A binder for this site on a phage tail terminator-like protein from Pseudovibrio faced a mixed chemical problem: aromatic and aliphatic side chains to cover, exposed backbone groups to hydrogen bond with, and charges of both signs to accommodate. The starting design was a 64-residue minibinder with two helices. All structures and binding outcomes described here were predicted by computer rather than measured.

Target sequence: MSENSIYMALGEHLQTLTLPPIIEGIVWAGYPTGAQPENYLYVQMLPNNPVTNSVGGTGGQLRGLWQVDVVLLRAPDKGPYEAREVAEAIRRHYSGQKLYRDGRQIIIPSIPTIAPPLIEGAYITVPVTIEYQSPIYEA

Starting binder sequence: SDLSDDELGDRFYEREYRKLDREIAEYAASGGPSPREVVRERAKLHDQIMKRLFAFMRELEAAR

In silico complex, binder last:
Amino acid sequence: MSENSIYMALGEHLQTLTLPPIIEGIVWAGYPTGAQPENYLYVQMLPNNPVTNSVGGTGGQLRGLWQVDVVLLRAPDKGPYEAREVAEAIRRHYSGQKLYRDGRQIIIPSIPTIAPPLIEGAYITVPVTIEYQSPIYEA
Amino acid sequence: SDLSDDELGDRFYEREYRKLDREIAEYAASGGPSPREVVRERAKLHDQIMKRLFAFMRELEAAR
């Protein structure tokens, strides 16, 4: 499945990141881990509607968002600055990447967006949103 | 097989998850680790399951 190939390419790329020491693990949407560690990345793929392009031939693209949330349990030495430092490491890891899987190219066309910190209960969350595109060539 | 690649991946994950549960239960019961250390070790082992799952799915893809 083309969407699964995109998911696996983006996920495998995340696994090549040397996690900043503050991060204890990755929580993959749909793969429950049981008890959560204090400091983690929460990752999900949010597919968008495909683009159909008939100009210059048949084809189009698959597209969507790969969202990686930096989640830290708040403490005097763990706040927005620490969360943004992790978010910037993720942004650098995905910026300008071209990924390949199963004969499919996945392109990161834009600089990833780092959203303002969200505080919910004891946690600070900094979302990193990574746009992706994958051309469809009829084959 | 009559199972889709996604169904095979789900079964792989469930099998690895049960192994994880047993391993963590033994680690916690050893009396050495704190509750926080147990949670940290579980997260580490689960990350390894995800790496193996991705490799397994790649093998299924290559076999088509």

Each step changed the binder, working from the best design so far. The first swapped Tyr17 to Met in the first helix, where the tyrosine only grazed the target's Pro32, Thr33 and Gly34. Predicted binding was stronger, and Met17 was kept. It brushed Pro32 and Thr33 just as lightly, so the contacts did not explain the gain, though a flexible chain may have fitted more easily beside this loop.

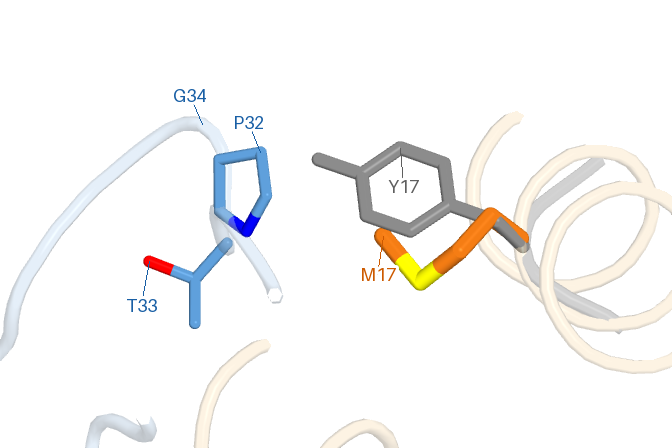
Tyr17 to Met, with the old side chain in gray, the new one in orange, and the target's Pro32, Thr33 and Gly34 in blue. Dashes in these pictures mark polar contacts in a single prediction; the description keeps to bonds found in a majority of the models.

Next came Arg58 to Glu in the second helix. The arginine formed a salt bridge with the target's Glu12 and lay against its Arg101 despite their like charges. The modelled interaction got far weaker, and the swap was dropped. No reliable binding arrangement emerged, plausibly because attraction to Glu12 had turned into repulsion.

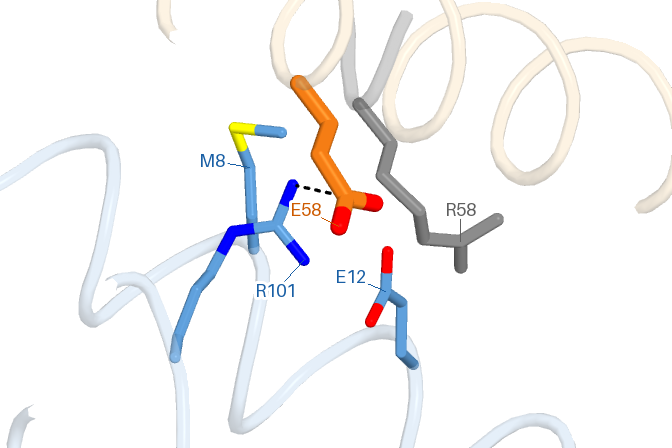
Arg58 to Glu beside the target's Met8, Glu12 and Arg101.

The third step paired Tyr13 to Val with Lys51 to Gln. Tyr13 rested on the target's Tyr31 and hydrogen bonded to its Pro32 backbone, while Lys51 lay against target Gln15. Predicted binding was much weaker, leaving the binder's placement uncertain. Valine was probably too short to reach the loop, but neither swap was tested alone.

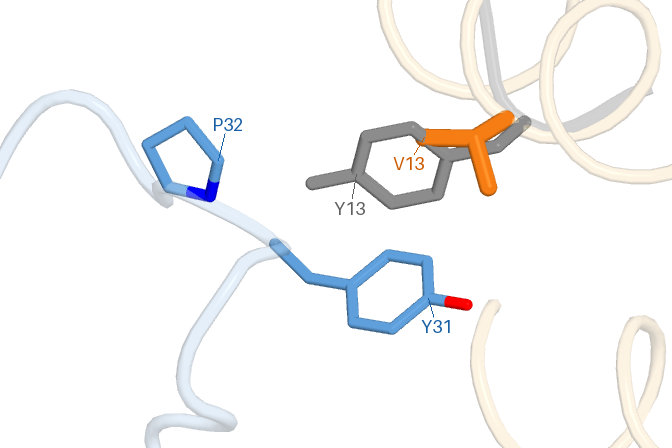
Tyr13 to Val, overlaid on the earlier pose, with the target's Tyr31 and Pro32.

Arg58 to Ala then revisited the partner of the target's Glu12. This swap was predicted to diminish binding sharply, and no dependable complex was found. Since alanine introduced no negative charge, simply losing the arginine's salt bridge and packing seemed enough to do harm.

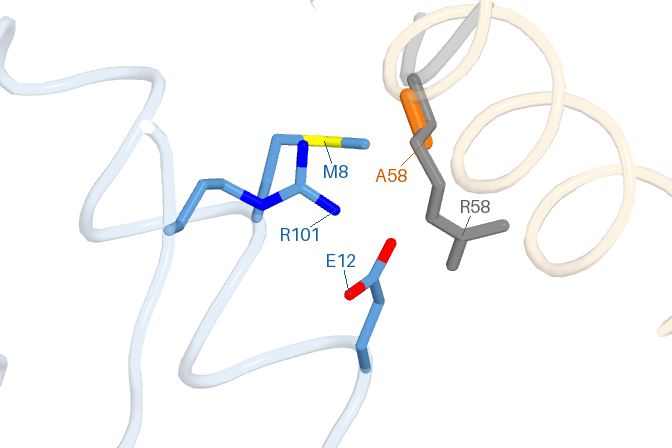
Arg58 to Ala near the target's Met8, Glu12 and Arg101.

Another step combined Asp5 to Asn, at a position without lasting target contact, and Arg58 to Leu, opposite the target's Glu12 and Arg101. The modelled interaction got much weaker, with no settled arrangement. Asn5 may have contributed, but every replacement of Arg58 had removed the positive charge, and hydrophobic bulk appeared to be no substitute.

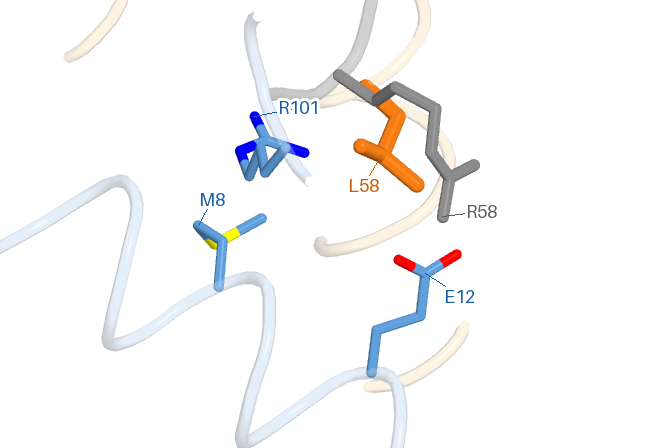
Arg58 to Leu with the target's Met8, Glu12 and Arg101.

Three swaps followed together: Ile24 to Val, His46 to Asn and Lys51 to His. Ile24 had no regular partner on the target, whereas His46 touched its Thr33 and Lys51 its Gln15. The set was predicted to boost binding, and all three joined Met17 in the best design so far. Val24 still lacked a partner, Asn46 and His51 kept their predecessors' contacts, and Met17 now settled against Thr33. The fit around that loop may have improved, though no single swap could be credited.

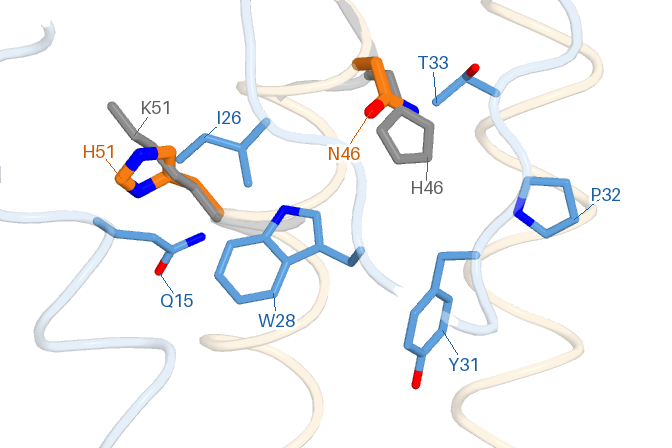
His46 to Asn and Lys51 to His, with target residues including Gln15, Trp28 and Thr33.

The seventh step changed Asp6 to Glu and Val39 to Thr. Asp6 hydrogen bonded to the target's Asn4, and Val39 sat against its Pro37. The modelled interaction got stronger, so both swaps were carried forward. Thr39, similar in shape to valine, stayed on Pro37, while Glu6 made no persistent contact. Its lost hydrogen bond was apparently dispensable, but the contacts left the improvement unexplained.

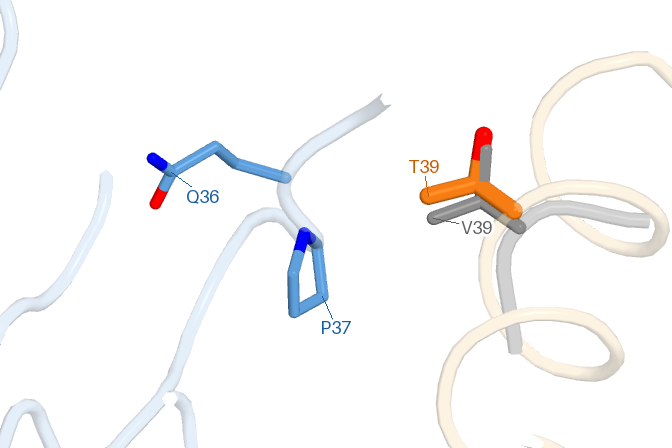
Val39 to Thr beside the target's Gln36 and Pro37.

Asn46 to Tyr, Met50 to Asp and Glu61 to Lys came next. On the target, Asn46 touched Thr33, Met50 covered Trp28 and Tyr31, and Glu61 formed a salt bridge with Arg101 near Asp102. Predicted binding was far weaker, and the binder could not be placed reliably. Burying aspartate against aromatic rings would cost it its surrounding water, and lysine could repel Arg101, although the effects were not separated.

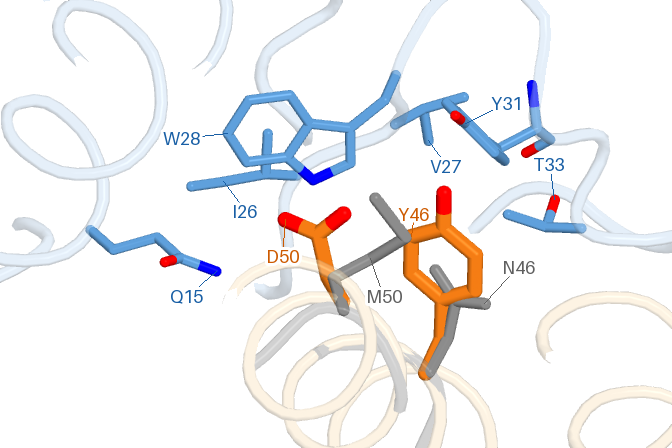
Asn46 to Tyr and Met50 to Asp, overlaid on the earlier pose, near the target's Trp28, Tyr31 and Thr33.

Lys44 to Arg altered a side chain that only skimmed the target's Glu24. Predicted binding was essentially unchanged, so Lys44 stayed. The arginine found no lasting partner, suggesting that the choice between these positive residues mattered little at the rim.

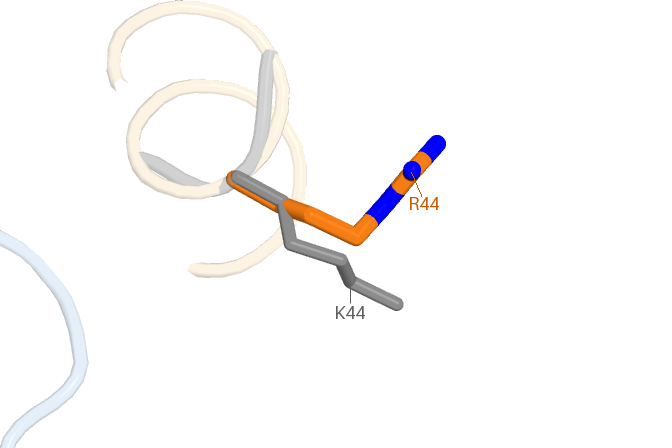
Lys44 to Arg, with no target residue near enough to be drawn.

The tenth step combined Tyr13 to Phe, Asp47 to Met and His51 to Arg. Tyr13 by now hydrogen bonded to the backbone of the target's Tyr31 and Pro32. Asp47 lay on target Gly25 and bonded to the neighbouring Ile26 backbone, while His51 touched target Gln15. Together the swaps were predicted to diminish binding greatly, and no clear pose remained. Losing the hydroxyl and carboxylate that held the target's backbone was one likely cause.

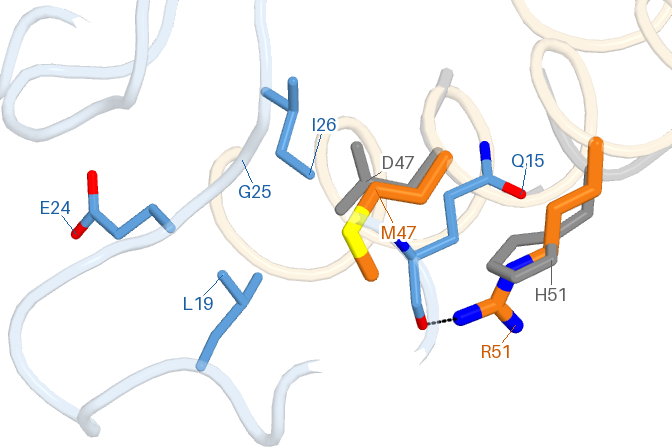
Asp47 to Met and His51 to Arg, with target residues including Gln15, Gly25 and Ile26.

Arg36 to Gln, Arg42 to Leu and Phe54 to Thr were then tried. Arg36 made salt bridges with the target's Glu24 and Glu38, and Arg42 hydrogen bonded to its Thr33 backbone. Phe54 nestled among target Tyr7, Met8, Gly11, Glu12, Gln15 and Trp28. The modelled interaction got far weaker, and its geometry became uncertain. Lost charge pairing, hydrogen bonding or ring packing could each have been responsible.

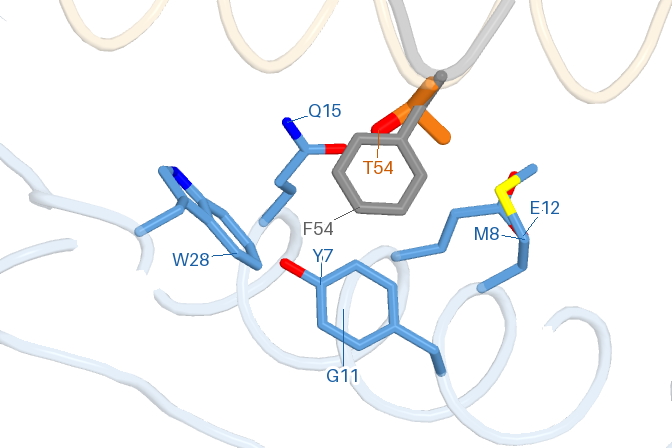
Phe54 to Thr, overlaid on the earlier pose, among the target's Tyr7, Met8, Gln15 and Trp28.

Phe54 to Tyr, on its own, added just a hydroxyl to the ring lodged between the target's helix and Trp28. Predicted binding was much weaker, with no trustworthy placement. The pocket probably lacked either room for the extra oxygen or a hydrogen-bonding partner to repay its burial.

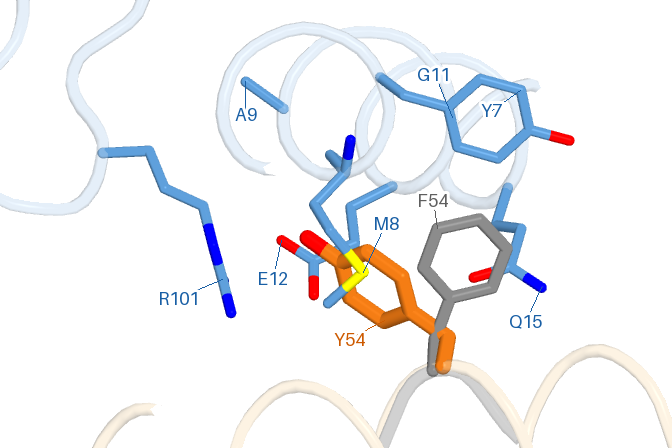
Phe54 to Tyr, overlaid on the earlier pose, near the target's Met8, Gly11 and Glu12.

The following step joined Arg36 to Glu and Asp47 to Tyr with Phe54 to Tyr. The old residues held, respectively, the target's Glu24 and Glu38, its Ile26 backbone, and the pocket beside its Trp28. This combination was predicted to diminish binding severely and gave no convincing complex. Tyr54 alone might have accounted for that, though a glutamate facing two others could have added repulsion.

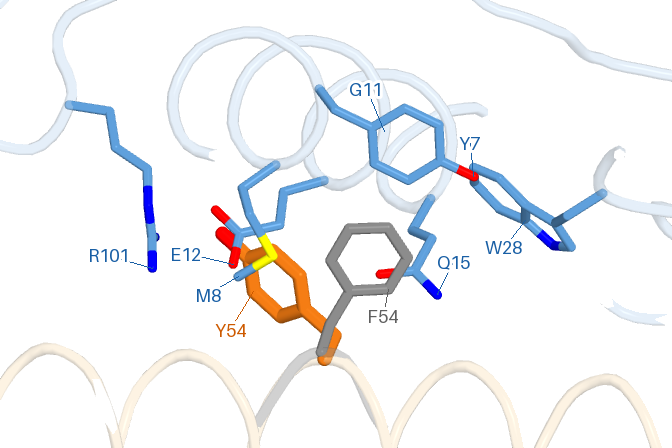
Phe54 to Tyr, overlaid on the earlier pose, with the target's Tyr7, Gln15 and Trp28.

Arg36 to Thr, Lys44 to Pro and Glu61 to Phe followed. Arg36 paired with the target's Glu24 and Glu38, Lys44 grazed that same Glu24, and Glu61 paired with target Arg101. The modelled interaction got much weaker, and the binder's position was unresolved. Removing salt bridges at both ends of the interface probably hurt, and proline may also have distorted the helix.

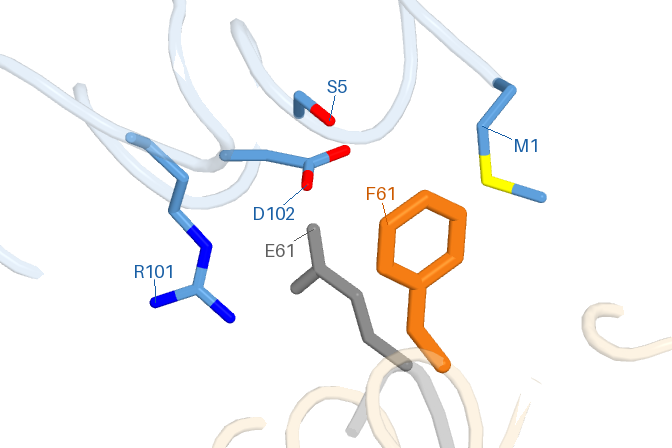
Glu61 to Phe, overlaid on the earlier pose, near the target's Ser5, Arg101 and Asp102.

His51 to Gln and Phe54 to Leu changed two neighbours of the target's Gln15, the second of which filled the pocket. Predicted binding was far weaker, without a well-defined pose. Leucine is hydrophobic but may have filled the space less well than a flat ring, although Gln51 could have shared the blame.

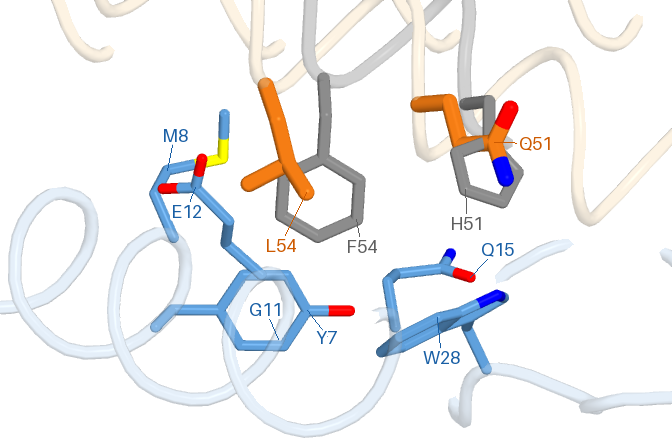
Phe54 to Leu and His51 to Gln, with target residues including Met8, Gln15 and Trp28.

The sixteenth step swapped Asp10 to Glu and Asn46 to His, restoring the starting residue there. Asp10 only brushed the target's Tyr31, and Asn46 rested on its Thr33. The pair was predicted to diminish binding greatly. His46 still touched Thr33 and Glu10 had no stable contact, changes too small to explain the loss.

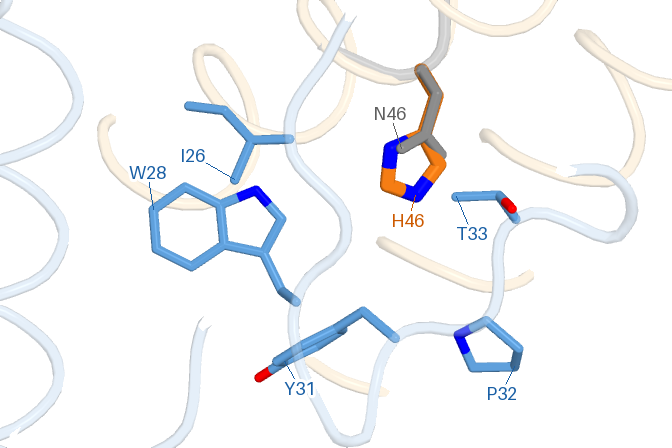
Asn46 to His beside the target's Tyr31, Pro32 and Thr33.

Asp10 to Ser then changed that light contact with target Tyr31 in isolation. The modelled interaction got far weaker. Serine, like glutamate, made no sustained contact, and the interface offered no clear explanation. Aspartate's particular length and charge may have helped to position nearby binder side chains.

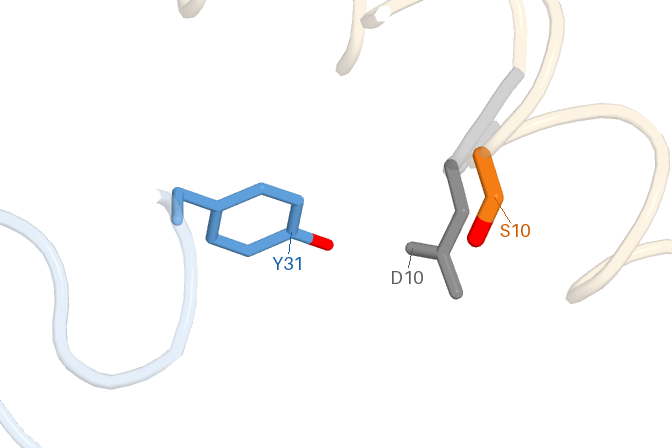
Asp10 to Ser near the target's Tyr31.

Phe54 to Tyr was also combined with Met57 to Val. Phe54 occupied the pocket, and Met57 lay against the target's Met8. Predicted binding was much weaker, and no reliable arrangement was found. Because Tyr54 had already been damaging alone, the result said little about valine.

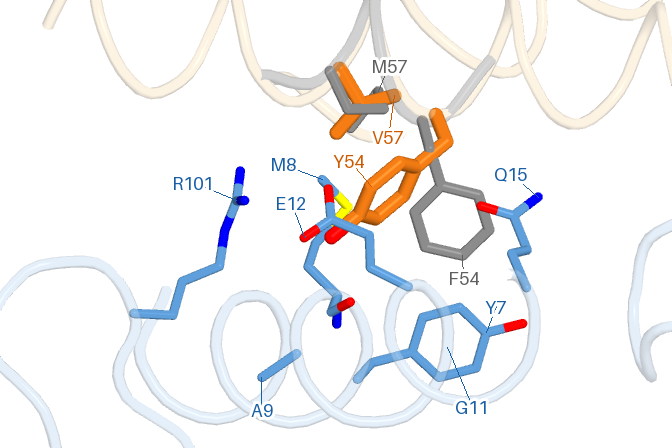
Phe54 to Tyr and Met57 to Val, overlaid on the earlier pose, near the target's Met8, Glu12 and Gln15.

The best design overall came from the seventh step and carried Asp6 to Glu, Tyr17 to Met, Ile24 to Val, Val39 to Thr, His46 to Asn and Lys51 to His. Its predicted binding was far stronger than that of the starting design, and its interface was modelled with confidence.

Final binder sequence: SDLSDEELGDRFYEREMRKLDREVAEYAASGGPSPREVTRERAKLNDQIMHRLFAFMRELEAAR

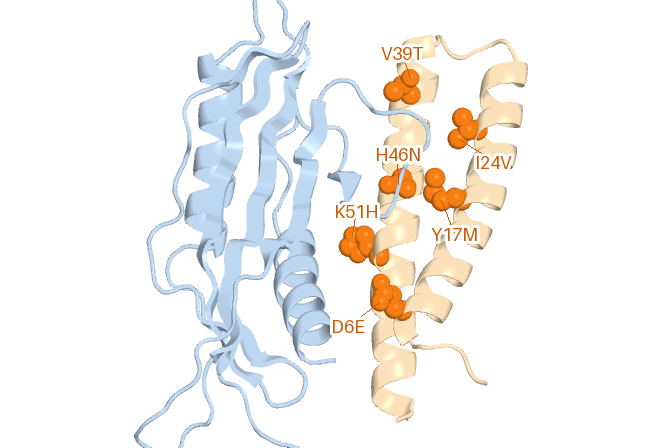
The final complex, with the target in pale blue, the binder in pale orange, and side chains that differ from the start as orange spheres.

For this target, the predictions favored a hydrophobic core on the binder's second helix: Phe54 in the pocket beside target Trp28, with Met50, Leu53 and Met57 nearby. They favored complementary charges around it, with Arg58 facing target Glu12, Glu61 facing target Arg101, and Arg36 facing target Glu24 and Glu38. The binder's Tyr13, Arg42 and Asp47 supplied hydrogen bonds to the target's backbone. Single swaps most directly supported keeping Phe54, Arg58 and, for unclear reasons, Asp10. Predicted gains came from outside the core, through Met17 alone and through groups that included Thr39, Asn46 and His51. The predictions argued against a hydroxyl on the ring at position 54 or loss of the positive charge at 58. On the less direct evidence of combined swaps, they also disfavored shrinking residue 54, putting a charge at 50, and removing the polar groups that held the target's backbone.